Engineer: How does a helix grip a site made largely of loops, where exposed backbone and charged side chains lie among nonpolar patches? The target is a bacterial CoA-binding domain-containing protein.

Target sequence: MIPHNIQEKEIALVGVSEREEKYGYKIFRDLIKHNFNVKGINPRDGVILGRKIYKTLRGLESVPDLVITVVPHQVTERVVDDCKKMGVREIWMQPGSESEAAIKNAEDFGIRVTHNACFMVHYGIW

Starting minibinder: DDEDDEDFEKSFEEKLKIFKLARRAEIAIEQMKKNGIPPSPKAKQLVEDARESLENAKGNYDEYAADLRKLLKELKAQQ

Modelled complex:
């Protein structure tokens, strides 16, 4: 059973994809299916699964409660900088999305970091 | 770069195998505790080792996956 409090959080998923074989697509699809409040971020904006895709985190109408990255670590490092500027308090770096630099920077900025864990597995979605 | 994307997807997939197996083993161990059957030191150590390999990005994930599958089979046999 997925906890109600995590489902109510505004989640920004960085690295959504229109390609069904990509984990960015699969995560987005299944978060929607399980009624998470999720916004998708990709520089190639548009619409995926009937949802508007935002070019950047800073383009969101509000500060998300949680940012999840499913991108190469170089991109995650830039996302951490955006999180600091926006006041995001928590980031979840999906497996392979982390780096020592990204983790250290987020922690130095006072951002709570989850790494070396899969959100979908942790909450029993996968 | 397409090569970077393929490397990321493959790395994610490899780690996902371990996350799923470790989670299943943790659930099975917790169920055994509820039934009054303490986990063996070997079972606890294997799960801990698998978690540490994920945290440190070290080790052969295929070997950890094989060990975890064997553990799950042994735990199922003890039920």
């Amino acid at each position: 059973m997925i906890p109600h409090n995590i489902q109510e959080k505004e989640i920004a998923l960085v690295g959504v994809s229109e390609r069904e074989e990509k984990y960015g697509y699969k995560i987005f699809r299944d978060l929607i299916k399980h009624n998470f409040n999720v916004k998708g971020i990709n520089p190639r904006d548009g619409v995926i699964l009937g949802r508007k895709i935002y070019k950047t985190l800073r383009g969101l109408e509000s500060v998300p409660d949680l940012v999840i990255t499913v991108v190469p670590h170089q991109v995650t490092e830039r996302v951490v900088d955006d999180c600091k500027k926006m006041g995001v308090r928590e980031i979840w770096m999906q497996p392979g999305s982390e780096s020592e630099a990204a983790i250290k920077n987020a922690e130095d900025f006072g951002i709570r970091v989850t790494h070396n864990a899969c959100f979908m597995v942790h909450y029993g979605i996968w | 770069d397409d090569e970077d994307d393929e490397d990321f997807e493959k790395s994610f997939e490899e780690k996902l195998k371990i996350f799923k197996l470790a989670r299943r083993a943790e659930i099975a161990i917790e169920q055994m505790k509820k039934n009054g059957i303490p986990p063996s030191p070997k079972a606890k150590q294997l799960v801990e080792d698998a978690r540490e390999s994920l945290e440190n990005a070290k080790g052969n994930y295929d070997e950890y996956a094989a060990d975890l599958r064997k553990l799950l089979k042994e735990l199922k046999a003890q039920q």

Analyst: It has to cover the nonpolar surface while leaving polar groups with partners. The starting binder makes most of its contacts through helix 1, with helix 3 reaching target N116. All structures and outcomes here are computed, not measured. Each round mutates the incumbent, the best design so far.

Engineer: What happens in round 1, with F12I and N56E?

Analyst: Binder F12, in helix 1, lies against target Y23, I27, Q94, P95 and W126; N56 has no steady contact. The variant ranks lower. I12 reaches only target Y23, suggesting that the larger ring is needed to span this patch, though N56E may contribute.

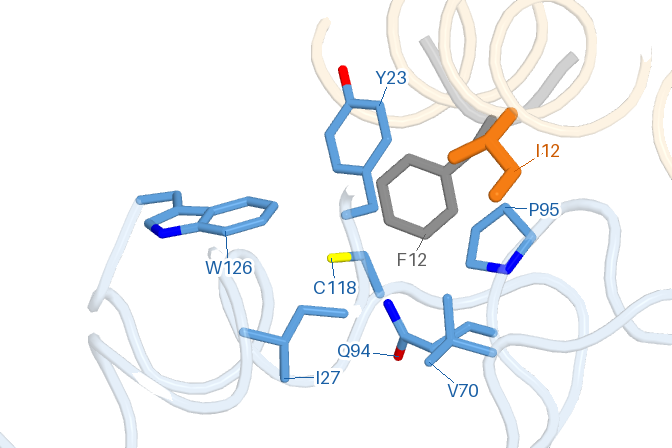
F12I is shown near target Y23, I27 and W126, with the old side chain gray, the new one orange and target residues blue. Only one of the repeated predictions is pictured each time, with dashes for its possible hydrogen bonds; the text counts only contacts that most of the models share.

Engineer: And round 2, with F8H, E9I and E55L?

Analyst: F8 rests on target V70, V71, P72, G96 and S97. E9 touches target K22 and hydrogen-bonds to the Y23 backbone, while E55's backbone bonds to target N116. The predicted loss is large. No reliable pose emerges, so contacts cannot explain it.

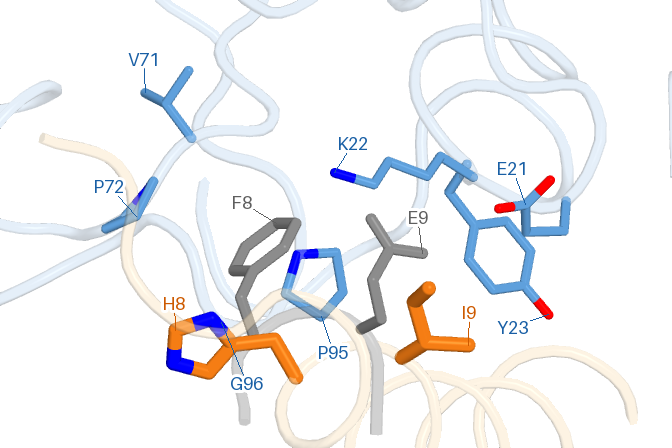
F8H and E9I are shown near target K22, Y23, V71 and P72.

Engineer: What about S11L, R51N and A57R in round 3?

Analyst: S11 grazes target G96, R51 grazes target N116, and A57 has no steady partner. This is a predicted gain, and all three carry forward. L11 settles against target G96, while R57 touches target H73 and bonds to the E98 backbone. N51 makes no lasting contact. Wider coverage may help, but the credit cannot be divided.

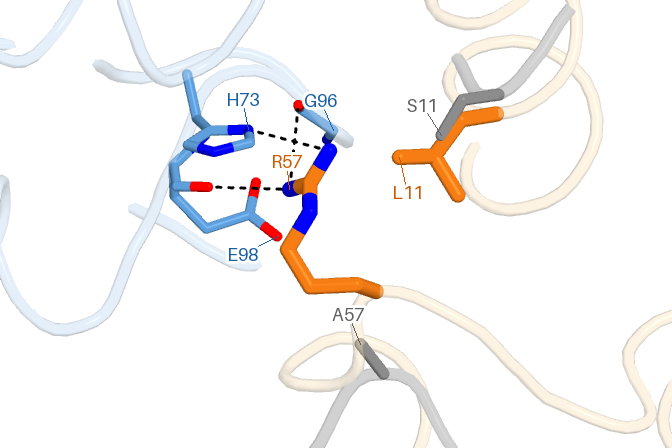
A57R and S11L appear near target H73, G96 and E98, with the old binder overlaid on the new pose.

Engineer: Round 4 brings D7E and A50K. How do they fare?

Analyst: Neither original residue steadily touches the target. The variant ranks far higher and becomes the incumbent. E7 stays unengaged, but K50, in helix 3, lies against target N116 and bonds to its backbone. Binder D5 gains a salt bridge to target K22, and E13 a hydrogen bond to target Y23. Lysine's long reach to a backbone carbonyl plausibly helps, though it is not tested alone.

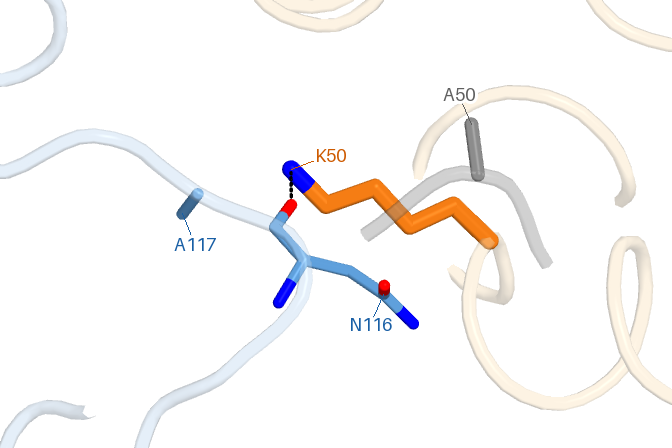
A50K appears near target N116 and A117, with the old binder overlaid on the new pose.

Engineer: What do D5E and L54T do in round 5?

Analyst: D5 pairs with target K22, and L54 leans on target N116. The result is expected to be a much weaker binder. E5 only brushes target K22 and P72, and T54 disengages. Threonine may be too short to replace leucine, but the two effects are entangled.

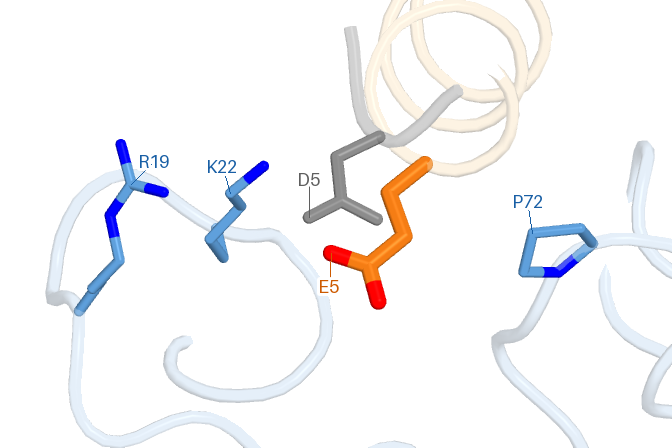
D5E is shown near target R19, K22 and P72.

Engineer: And Q31E with E48A in round 6?

Analyst: Neither Q31 in helix 1 nor E48 in helix 2 has a steady target partner. The pair underperforms badly in silico. The replacements make no contact either, while binder R23 loses target H122. The effect may be indirect; local contacts do not explain it.

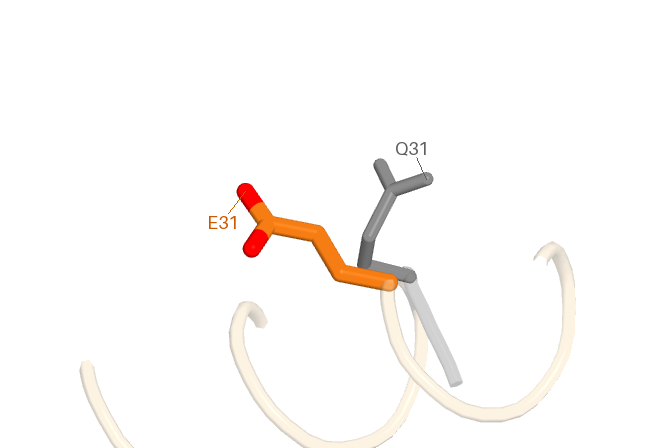
Q31E appears with the old binder overlaid on the new pose and no target residue close enough to draw.

Engineer: Round 7 combines R23H, K50L and Y61L. What follows?

Analyst: Binder R23 touches target V121 and H122, bonding to the latter's backbone. K50 bonds to target N116, and Y61 skims target E98 and N116. The design ranks far lower. H23 keeps only target V121, and neither leucine engages. Losing long hydrogen-bond donors is a likely cost.

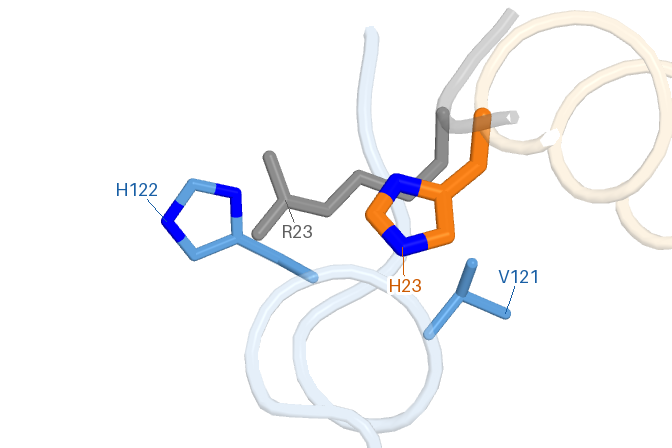
R23H is shown beside target V121 and H122.

Engineer: How about L54T and Q78L in round 8?

Analyst: L54 contacts target N116; Q78, in helix 4, has no steady partner. This is expected to reduce affinity sharply. T54 again disengages, and binder E55 sits near the like-charged target E98. Two losses sharing L54T suggest that leucine's packing matters.

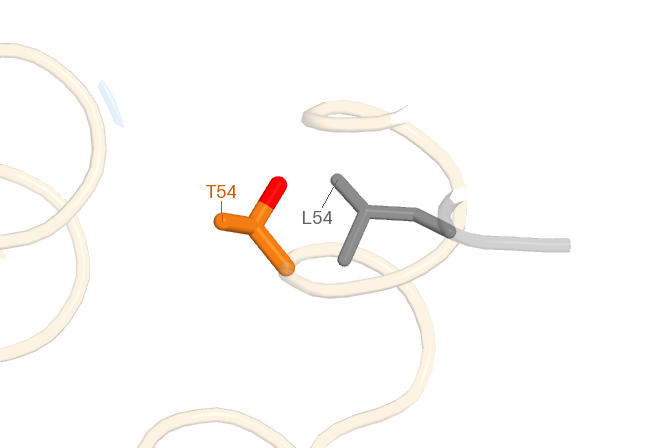
L54T appears with the old binder overlaid on the new pose and no target residue close enough to draw.

Engineer: What of round 9, with F8I, E9K and K50M?

Analyst: F8 covers the target loops around V71 and G96, E9 meets target K22 and Y23, and K50 bonds to target N116. A large predicted loss follows, with no dependable pose to interpret. Repulsion between K9 and target K22 is one possibility.

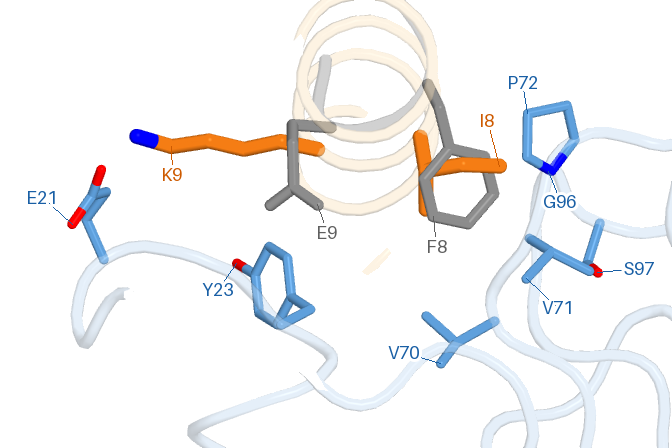
F8I and E9K are shown near target Y23, V71, P72 and G96.

Engineer: Round 10 has E13I, K15N and F19N. What happens?

Analyst: E13 bonds to target Y23. K15 touches target P95 and salt-bridges to E98, while F19 covers target P95, N116 and A117. The variant ranks far lower. I13 and N15 keep their packing but lose their polar links. N19 shifts toward target V121 and bonds to the C118 backbone, apparently too little compensation.

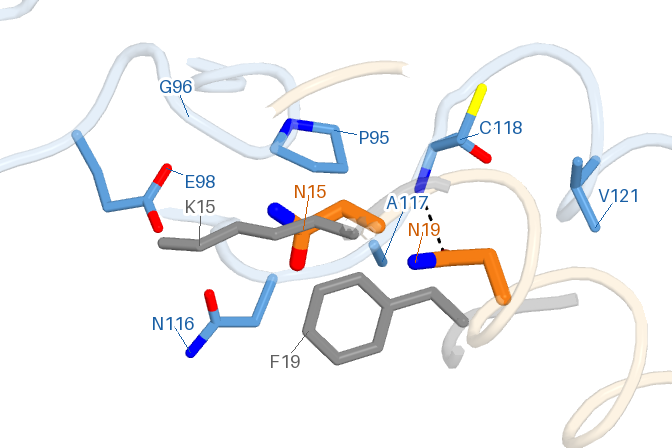
F19N and K15N are shown near target P95, E98, A117 and C118.

Engineer: And E13L with F19M in round 11?

Analyst: E13 again starts at target Y23, and F19 at target P95, N116 and A117. The predicted loss is large. M19 keeps those partners and adds target C118, but L13 cannot hydrogen-bond through its side chain. Links to target K22 and H122 also vanish, so lost polar contacts may outweigh the added packing.

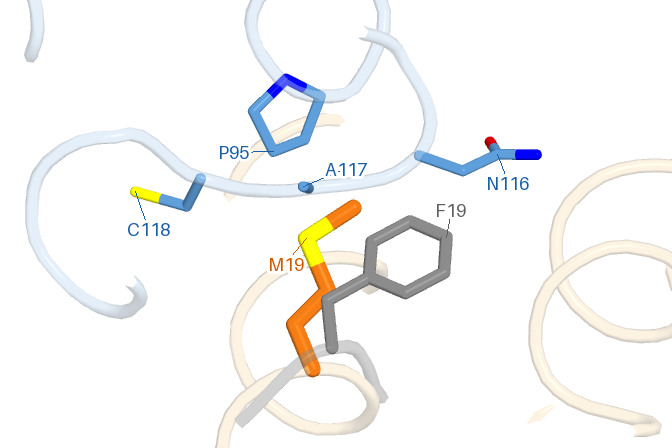
F19M is shown near target P95, N116, A117 and C118.

Engineer: What comes of F8H and F19R in round 12?

Analyst: F8 sits against the target's V71 and G96 loops, and F19 spans target P95, N116 and A117. The pair strongly underperforms in silico. H8 bonds to target S97 and the V71 backbone. R19 bonds to the target N116 backbone, which binder K50 loses. New hydrogen bonds seem a poor trade for nonpolar rings here, perhaps because burying polar groups costs their hydration.

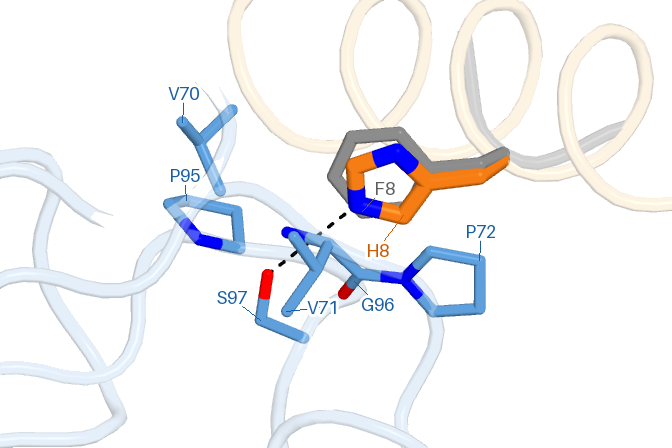
F8H is shown near target V70, V71, P72 and S97.

Engineer: How does round 13 go, with L16F and F19M?

Analyst: L16 touches target C118 and W126, beside F19's patch around target A117. A much weaker binder is expected. F16 adds target V121 and M19 adds target C118, yet binder R23 loses target H122. The altered bulk may unsettle neighboring contacts.

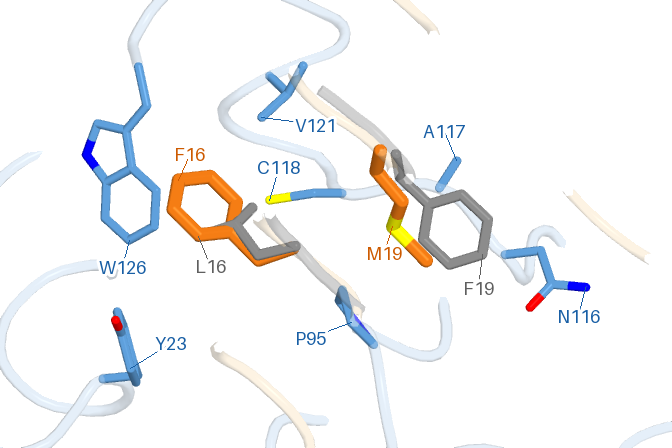
F19M and L16F are shown near target P95, C118, V121 and W126.

Engineer: And round 14, with E9D and N51L?

Analyst: E9 meets target K22 and Y23, and N51 now hydrogen-bonds to target H115 and N116. This ranks far lower. D9 gains a salt bridge to target K22 as binder D5 loses its own. L51 retains only a backbone bond to target N116, and K50 lets go. Disruption of helix 3's polar network is a plausible cause.

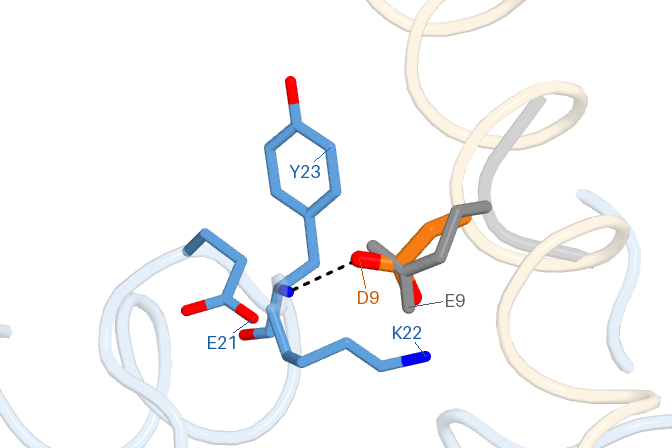
E9D is shown near target E21, K22 and Y23.

Engineer: What about E13N and N51D in round 15?

Analyst: E13 bonds to target Y23, and N51 to target H115 and N116. The mutations are expected to reduce affinity. Both replacements keep those hydrogen bonds, but binder K50 loses target N116, perhaps because the neighboring negative charge diverts it.

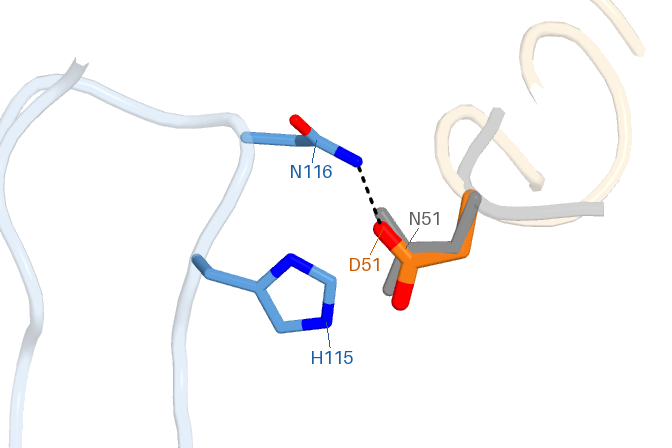
N51D is shown beside target H115 and N116.

Engineer: Round 16 pairs D5E with E63G. What is the result?

Analyst: D5 salt-bridges to target K22; E63, in helix 4, has no steady contact. The pair outperforms the incumbent in silico and carries forward. E5 only skims target K22 and P72, while binder D4 settles on that proline. Those shifts also occur in round 5, so they do not explain the gain, but the comparison casts more suspicion on L54T.

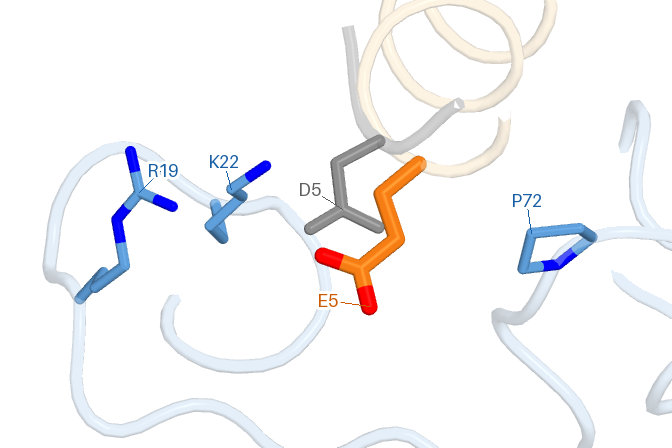
D5E is shown near target R19, K22 and P72.

Engineer: How do F8M, L16I and F19M fare in round 17?

Analyst: F8 covers the target's V71 and G96 loops, L16 meets target C118 and W126, and F19 touches target P95 and N116. They bring a large predicted loss. M8 loses target S97, I16 adds target V121, and M19 trades target P95 for A117. Hydrophobicity alone seems insufficient; flat rings may fit better.

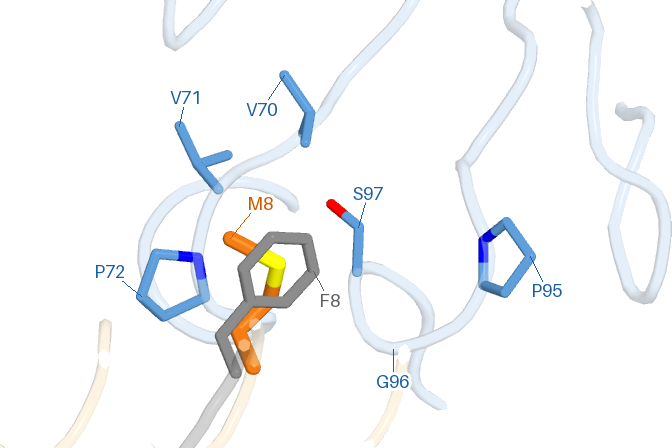
F8M is shown near target V71, P72, G96 and S97.

Engineer: And K15P, K50E and L54F in round 18?

Analyst: K15 engages target P95 and E98, while K50 and L54 meet target N116. The variant ranks far lower. F54 keeps its contact, E50 disengages, and P15 loses the salt bridge. Proline may distort helix 1, and glutamate cannot donate lysine's hydrogen bond.

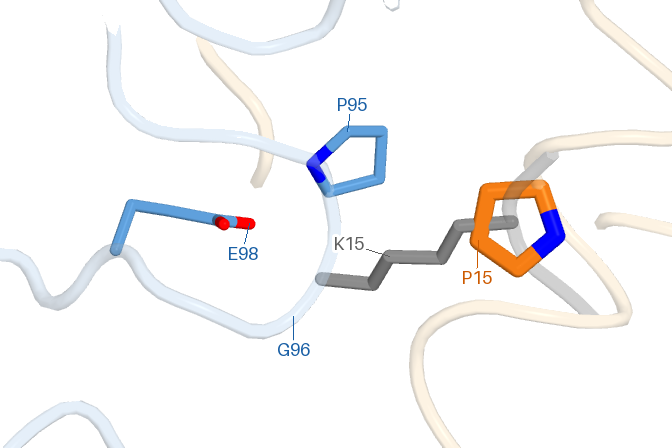
K15P is shown near target P95, G96 and E98.

Engineer: Which design is best overall?

Analyst: The round 16 incumbent, carrying D5E, D7E, S11L, A50K, R51N, A57R and E63G. It ranks far higher than the start, and its interface is predicted with confidence.

Final sequence: DDEDEEEFEKLFEEKLKIFKLARRAEIAIEQMKKNGIPPSPKAKQLVEDKNESLENRKGNYDGYAADLRKLLKELKAQQ

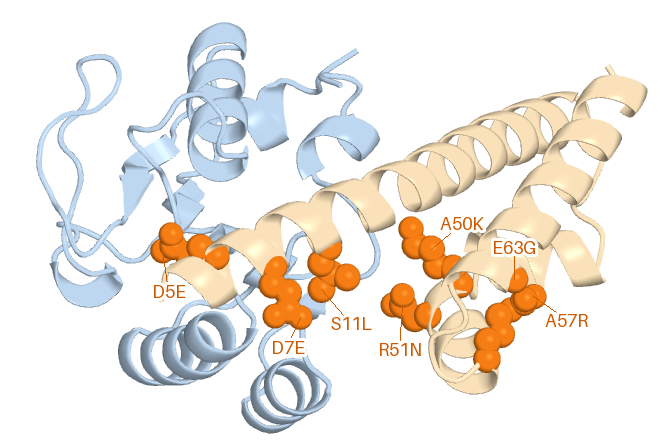
The final complex shows the target in pale blue and the binder in pale orange, with side chains that differ from the start as orange spheres.

Engineer: What does this target want from a binder?

Analyst: The predictions favor a nonpolar face on helix 1: phenylalanine at 8 against target V70 to P72, at 12 among target Y23, P95 and W126, and at 19 over target P95 and N116, with leucines at 11 and 16.

Around that face, they favor binder E9 and E13 near target Y23, K15 opposite target E98, and R23 reaching the target H122 backbone. On helix 3, they prefer a long donor at 50, a neutral amide at 51 and leucine at 54, gathered around target N116.

They argue against replacing the rings, removing those donors or putting proline in the contact helix, and extra contacts alone do not ensure a predicted gain. Since every round combines mutations, each preference for a single position remains an inference.